The target is a bacterial DUF302 domain-containing protein.

Target sequence: MKYGFSKITDYSFEEAIQKVTDELKKEGFGVLTTIDVKETLKNKLNVDFKKYTILGACNPSLAHQALQAEEELGLLLPCNVIVYEKEGKSVVSVFDPMILAYIIDNPNMKAVAEEVKIKLERVLEAV

Starting binder: GPKRLWRMLAYGQLLIRAFFLDDMDAMRQYAELARDDPERHGLAQRILRDPKDAKAKKRLFKVYAQRFGLASN

Predicted starting complex, target first:
Amino acid sequence: MKYGFSKITDYSFEEAIQKVTDELKKEGFGVLTTIDVKETLKNKLNVDFKKYTILGACNPSLAHQALQAEEELGLLLPCNVIVYEKEGKSVVSVFDPMILAYIIDNPNMKAVAEEVKIKLERVLEAV
Amino acid sequence: GPKRLWRMLAYGQLLIRAFFLDDMDAMRQYAELARDDPERHGLAQRILRDPKDAKAKKRLFKVYAQRFGLASN
Repeated sequence: MKYGFSKITDYSFEEAIQKVTDELKKEGFGVLTTIDVKETLKNKLNVDFKKYTILGACNPSLAHQALQAEEELGLLLPCNVIVYEKEGKSVVSVFDPMILAYIIDNPNMKAVAEEVKIKLERVLEAV
Repeated sequence: GPKRLWRMLAYGQLLIRAFFLDDMDAMRQYAELARDDPERHGLAQRILRDPKDAKAKKRLFKVYAQRFGLASN
């Protein structure tokens, strides 16, 4: 089972992060957390890793609706958007929100997941 | 099925919070979620006793990375 949607871009790593952040904002998603995986693995484990950043993205209105449908959803939030380097290019991947509809059998969750999916697909198309 | 997938996703978020954001309450939640998995549970307990245990952290990341490989199609 795939956990998300990916796009290989021609942006540099830093440009891809900025571009996806800007496109997320257009769809109402704020970036609540930013994790520099390469730096953290070097600092905490002394392990070399490729450029890889995890962005915790949240649309507050949709998150509120989702939490009303399932209060423990906070264990699975925020929605992760990742940017990593592969063969000189930057890959942007977004979590597939329809997975939440699969694991939480609730019509209100499905409706929120479908709206989030439409927004995230537009983000990927624009990057 | 759905319960296994929910657990896998929850492990990922809790690991991110515990390790990358230094949230030890998330590590305690990870240990509780992993009660039926002796390797994950044991590693989580080691990290709770010693948050600077790099060996336990490296192993826990390896277990998590193997789960990503199982998600490929």

Every structure and binding outcome here is a prediction from a modelled interface, and none has been measured.

## Position 6

Q: The starting binder has no reliable pose, so Trp6 in helix 1 has no known partners. With W6F, is it predicted to attach better?

A: No, about as before. Phe6 is modelled against the target's Glu72, Leu75, Leu76 and Ile103, a mostly greasy patch that may suit either aromatic ring. The parent sequence stays.

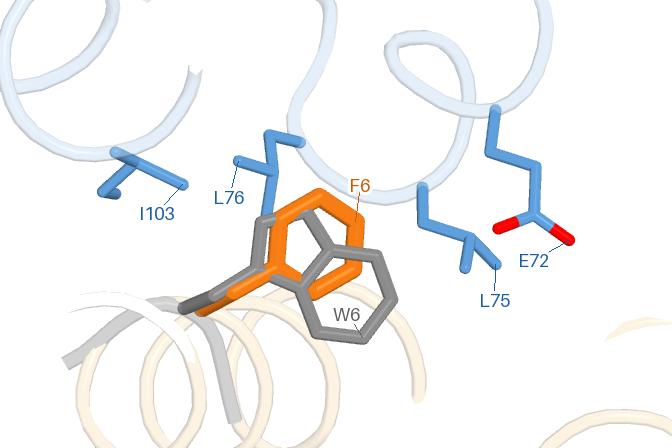
W6F beside target Glu72, Leu75, Leu76 and Ile103, with the old side chain gray, the new one orange and target residues blue. Each close-up shows one of several predicted models, with close polar atoms joined by dashes; some don't hold up in repeat predictions, and the text doesn't count them.

## Positions 1 and 13

Q: Gly1 at the binder's tip and Gln13 in helix 1 also lack assignable contacts. Are G1D and Q13D likely to reinforce the interaction?

A: No, they likely undermine it and are dropped. This mutant has no reliable pose either, so contacts cannot explain the loss.

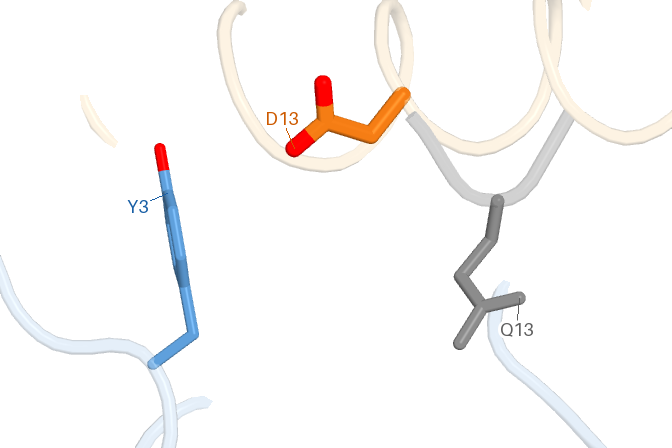
Q13D with target Tyr3, the old binder superimposed on the new pose.

## Positions 11 and 30

Q: Tyr11 in helix 1 and Tyr30 in helix 2 have no established partners. Are Y11L and Y30F bad news for predicted binding?

A: No, good news: it rises, and this mutant becomes the parent sequence. Neither new residue steadily touches the target. Losing the hydroxyls may improve the binder's own packing, though neither substitution can be credited alone.

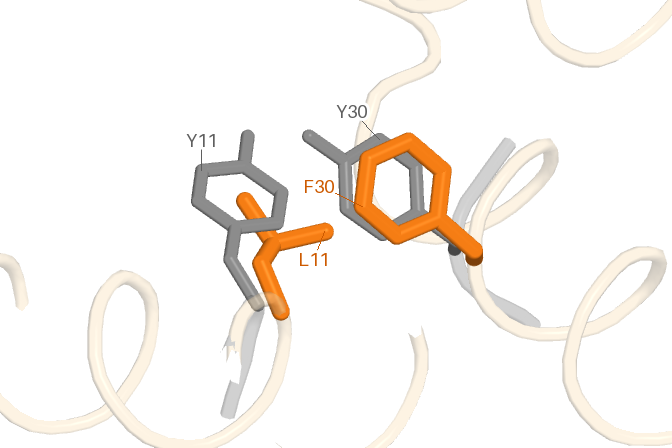
Y11L and Y30F, with no target residue near enough to draw.

## Position 17

Q: Arg17 in helix 1 hydrogen-bonds to the backbone of target Gly74 and Leu77. Does R17T help or harm predicted binding?

A: It harms it greatly and is discarded. The model can no longer place the binder with confidence. Arginine offers hydrogen-bond donors on a long arm, and threonine is probably too short to reach the same backbone oxygens.

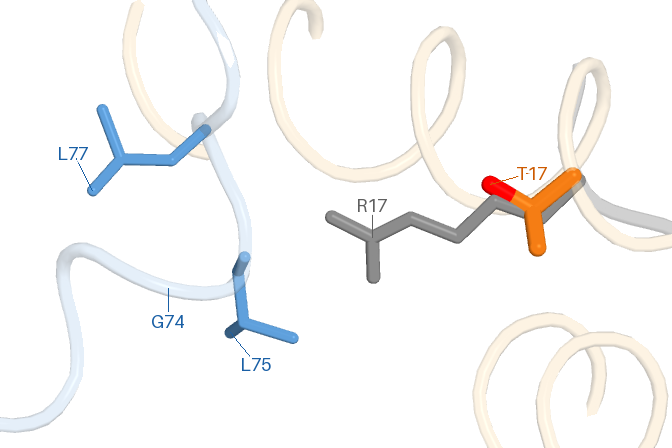
R17T with target Gly74, Leu75 and Leu77.

## Position 57

Q: Lys57 in helix 4 lies near the target's Lys44, another positive charge. After K57W, should we expect the binder to attach better?

A: Yes, far better in the model, and the parent sequence takes it up. Trp57 only grazes target Leu45, while binder Phe19 gains contact with target Thr40, and binder Phe61 with Leu45. Relief of charge repulsion plausibly lets this side of the binder settle closer.

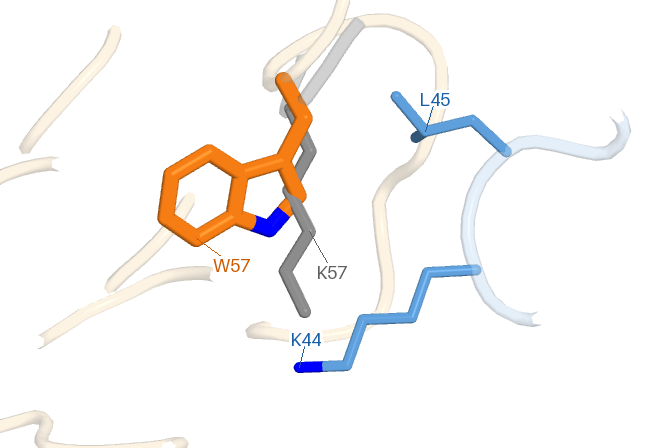
K57W with target Lys44 and Leu45.

## Position 17, isoleucine

Q: Arg17 still bonds to the backbone of target Gly74 and Leu77. Is R17I likely to strengthen the interaction?

A: No, it likely weakens it severely, and arginine stays. No dependable pose remains. Isoleucine might seem a match for the target's nearby leucines, but its side chain cannot donate hydrogen bonds, which appear to be what matters here.

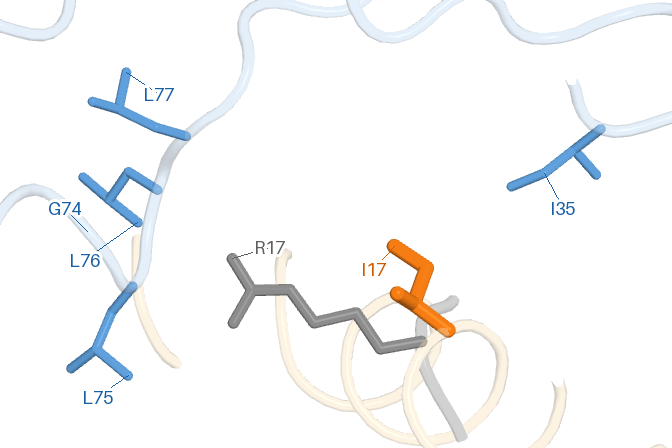
R17I with target Ile35, Gly74, Leu75, Leu76 and Leu77, the mutant superimposed on the earlier design's pose.

## Positions 5 and 19

Q: In helix 1, Leu5 rests against target Tyr102 and Ile103. Phe19 meets target Thr40, Leu41, Lys44 and Leu45, and its backbone hydrogen-bonds to Lys44. Do L5V and F19W spell trouble for predicted binding?

A: Yes, it suffers badly, and both are dropped. The pose becomes uncertain. Valine may reach too little of its patch, or tryptophan may be too bulky for its site; this mutant cannot tell us which.

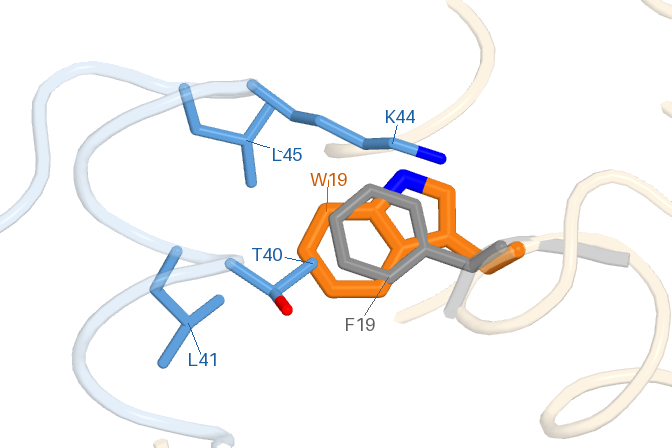
F19W with target Thr40, Leu41, Lys44 and Leu45.

## Positions 6 and 58

Q: Trp6 lies against target Glu70, Glu72, Leu76, Ile103 and Ile104. Lys58 in helix 4 touches target Leu45 and hydrogen-bonds to its backbone. Do W6I and K58V help or harm in the model?

A: They do great harm to predicted binding, and neither is kept. There is no trustworthy pose to inspect. Both introduce smaller, beta-branched side chains, which could cover less target surface and sit less comfortably in helices.

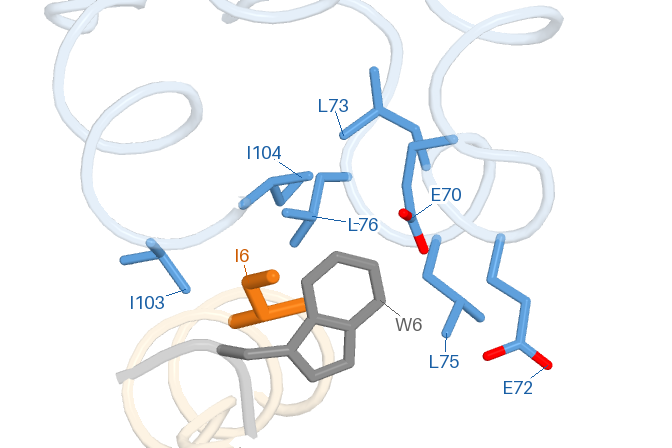
W6I with target Glu70, Glu72, Leu73, Leu75, Leu76, Ile103 and Ile104.

## Position 33

Q: Leu33 in helix 2 makes no lasting contact with the target. Does L33M give better predicted attachment?

A: No, much the same, so the parent sequence stands. Met33 also stays off the target, and exchanging similar hydrophobic residues there probably disturbs little.

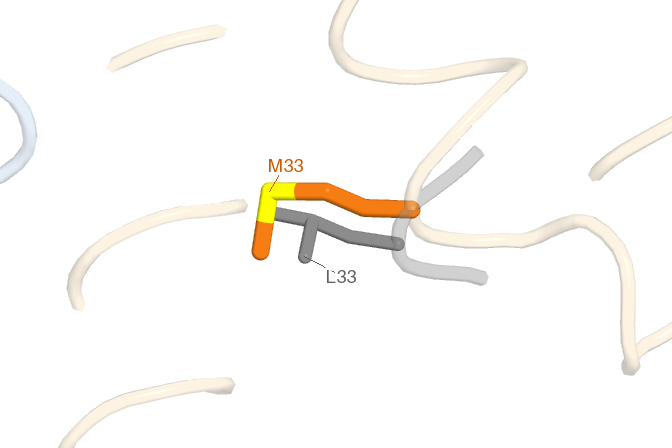
L33M, with no target residue within drawing range.

## Positions 5 and 23

Q: Leu5 contacts target Tyr102 and Ile103, while Asp23, in a loop, has no steady target partner. Are L5I and D23N likely to reinforce the interaction?

A: Yes, they likely do, and both enter the parent sequence. Ile5 keeps those contacts and adds target Met1, and binder Met8 now meets target Tyr3. Asn23 stays off the target. A better hydrophobic fit could explain the gain, but removing the charge may also contribute.

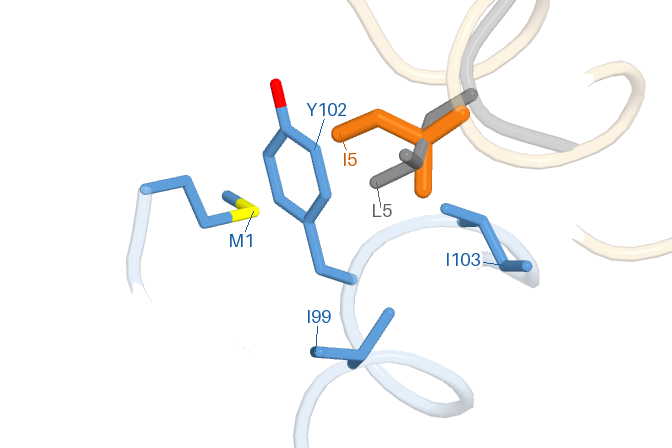
L5I with target Met1, Ile99, Tyr102 and Ile103.

## Position 40

Q: Arg40 in helix 3 has no consistent target contact. Is R40M bad news for predicted binding?

A: No, it improves, and the substitution is carried forward. Met40 has no consistent target contact either, so the contacts leave this gain unexplained. An effect on the binder's fold or overall charge is possible.

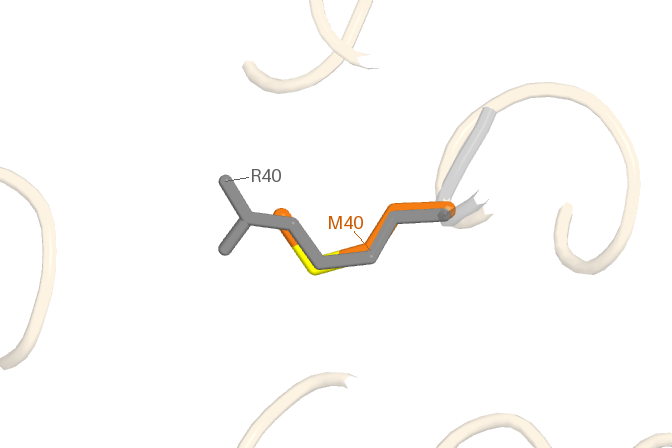
R40M, with no target residue close enough to show.

## Position 58

Q: Lys58 leans on target Leu45 and bonds to its backbone. Does K58M help or harm predicted binding?

A: Neither, really, and lysine stays. Met58 loses the hydrogen bond but still touches Leu45, as binder Ala54 now does too. The bond may be dispensable, or the added nonpolar contact may offset its loss.

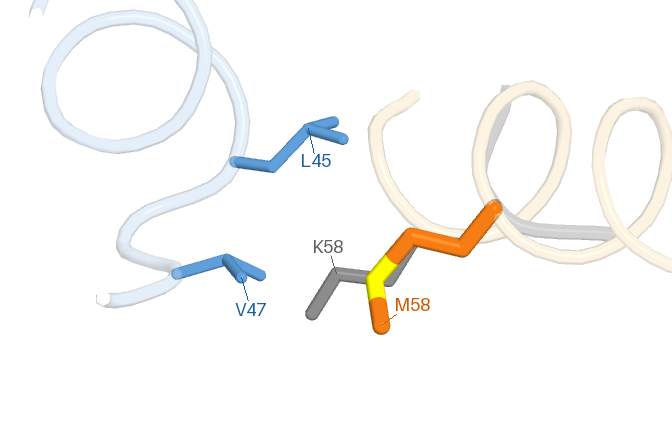
K58M with target Leu45 and Val47.

## Positions 2 and 10

Q: In helix 1, Pro2 sits against target Tyr102 and Ile103, and Ala10 just brushes target Leu75 and Leu76. With P2E and A10I, is the binder expected to attach better?

A: No, far less well, and both are dropped. Glu2 keeps Ile103 but loses Tyr102. Ile10 presses against both leucines, binder Leu9 gains target Leu76, and binder Ala54 gains target Leu45. However, binder Gln13 loses its hydrogen bond to the backbone of target Pro78. The extra bulk may shift the helix, or glutamate may suit the hydrophobic patch poorly. Added contacts need not mean a better fit.

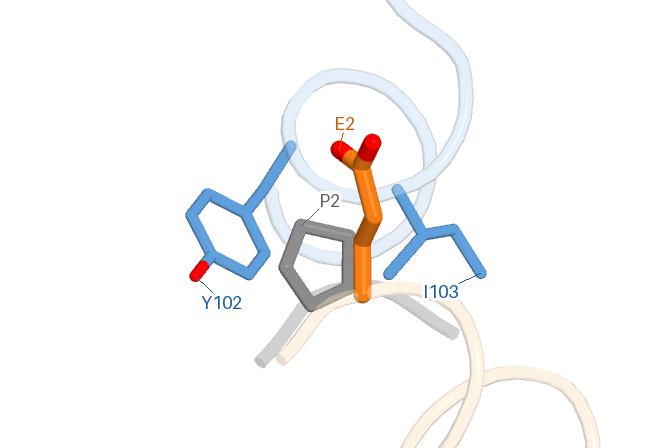
P2E with target Tyr102 and Ile103.

## Positions 1 and 22

Q: Gly1 skims target Tyr102, and Asp22, in a loop, forms a salt bridge with target Lys44. Are G1P and D22N likely to reinforce the interaction?

A: No, they likely leave it as is, and the parent sequence is unchanged. Pro1 also only skims Tyr102, while Asn22 hydrogen-bonds to Lys44. A neutral polar partner may be enough for that lysine.

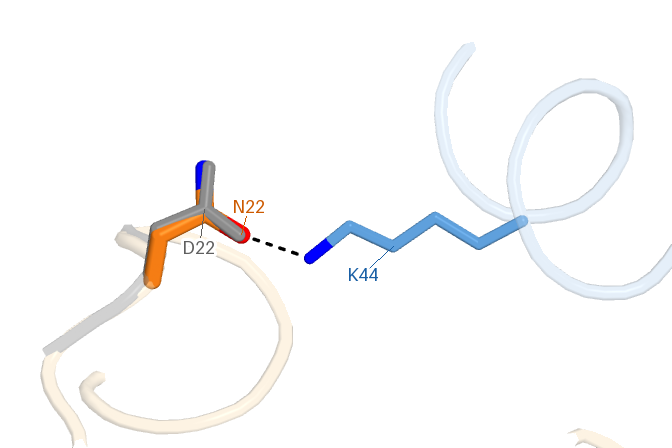
D22N with target Lys44.

## Positions 17 and 21

Q: Arg17 now bonds to the backbone of target Gly74, Leu75 and Leu77, and Leu21, at the end of helix 1, touches target Ile35. Are R17A and L21I bad news for predicted binding?

A: Yes, it suffers, and neither is retained. Both positions lose steady contact with the target. The missing arginine bonds are a likely cause, given the earlier mutants, though losing the Ile35 contact could add to the cost.

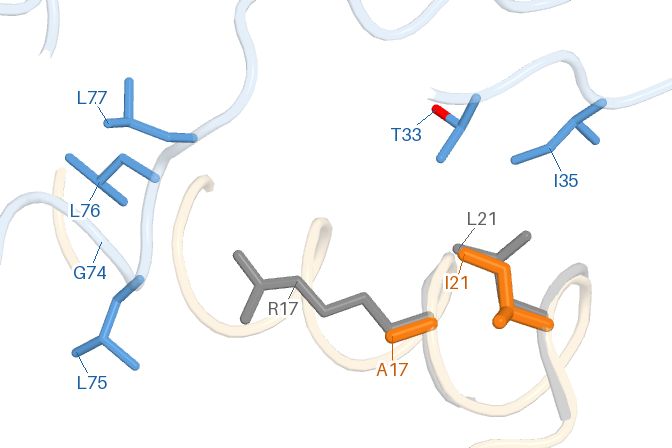
R17A and L21I with target Thr33, Ile35, Gly74, Leu75, Leu76 and Leu77.

## Positions 2 and 20

Q: Pro2 contacts target Tyr102 and Ile103, while Phe20 in helix 1 covers target Ile35, Val37 and Thr40. Do P2Y and F20L help or harm predicted binding?

A: They harm it heavily and are set aside. The binder loses its well-defined pose. Tyrosine may crowd the start of the helix, or leucine may cover less than the phenyl ring does; the two effects cannot be separated.

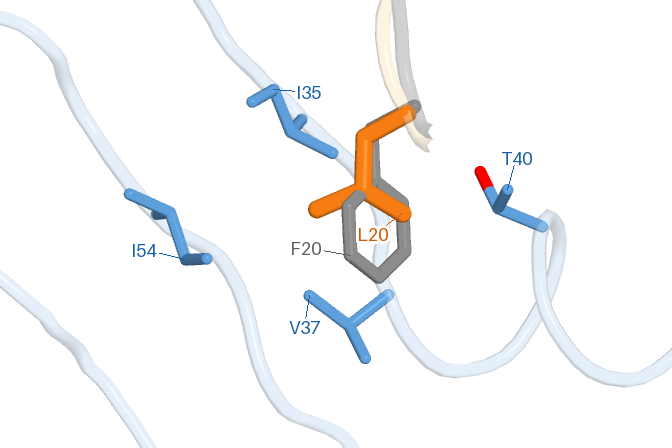
F20L with target Ile35, Val37, Thr40 and Ile54.

## Position 17, valine

Q: Arg17 holds the backbone of target Gly74, Leu75 and Leu77. After R17V, is attachment predicted to improve?

A: No, it is predicted to be far poorer, so arginine remains. Val17 makes no steady target contact. Binder Gln13 also loses its contact with target Leu76 and its bonds to the Leu76 and Pro78 backbone, bonding to the Leu77 backbone instead. Arginine thus seems both to anchor the helix and to keep Gln13 aligned.

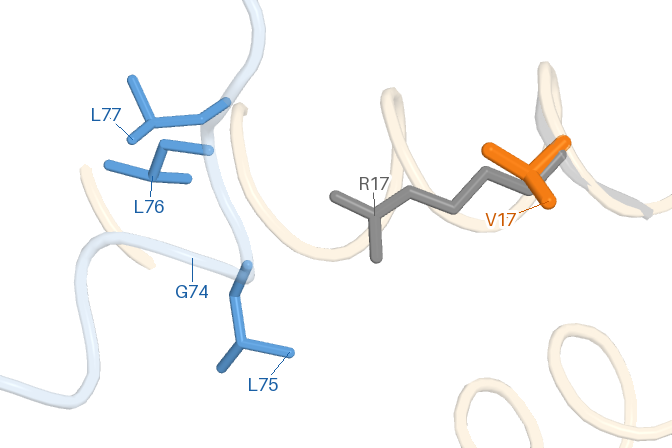
R17V with target Gly74, Leu75, Leu76 and Leu77.

## What the target wants

The best design carries L5I, Y11L, D23N, Y30F, R40M and K57W. It is predicted to bind far better than the start, with a confidently modelled interface.

Final binder: GPKRIWRMLALGQLLIRAFFLDNMDAMRQFAELARDDPEMHGLAQRILRDPKDAKAWKRLFKVYAQRFGLASN

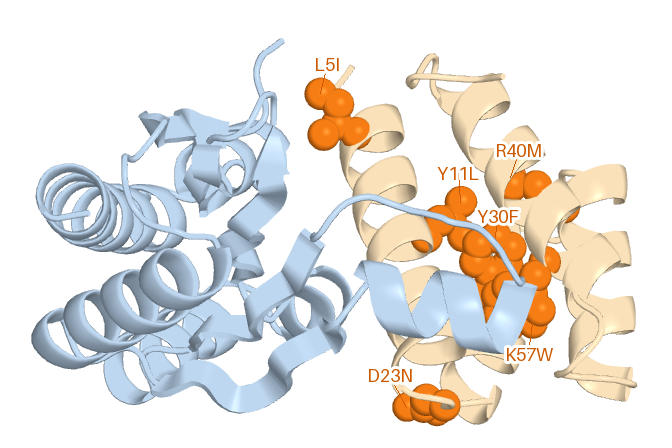
The whole final complex, with the target pale blue, the binder pale orange and side chains that differ from the start as orange spheres.

The predictions favor a binder whose first helix sets hydrogen-bond donors between hydrophobic patches. Arg17 bonds to the backbone of target Gly74, Leu75 and Leu77, and Gln13 to that of Leu76 and Pro78. Position 17 appears to need a long donor, since every mutant with a shorter residue there fares worse.

At one end, the models favor nonpolar binder residues: Pro2 and Ile5 against target Tyr102 and Ile103, aromatic Trp6 against Leu75 and Ile103, Met8 against Tyr3, and Leu9 against Phe95. At the other, binder Phe19, Phe20 and Leu21 cover the target's surface from Ile35 to Leu45. Nearby, a charged or neutral polar residue at binder position 22 meets target Lys44, and a long lysine or methionine at 58 meets Leu45.

The predictions argue against replacing Arg17 or putting a positive charge at position 57, near target Lys44. They also suggest caution in resizing the hydrophobic contact residues, although that evidence comes from paired substitutions. Positions off the interface deserve attention too, as R40M improves predicted binding without steadily touching the target.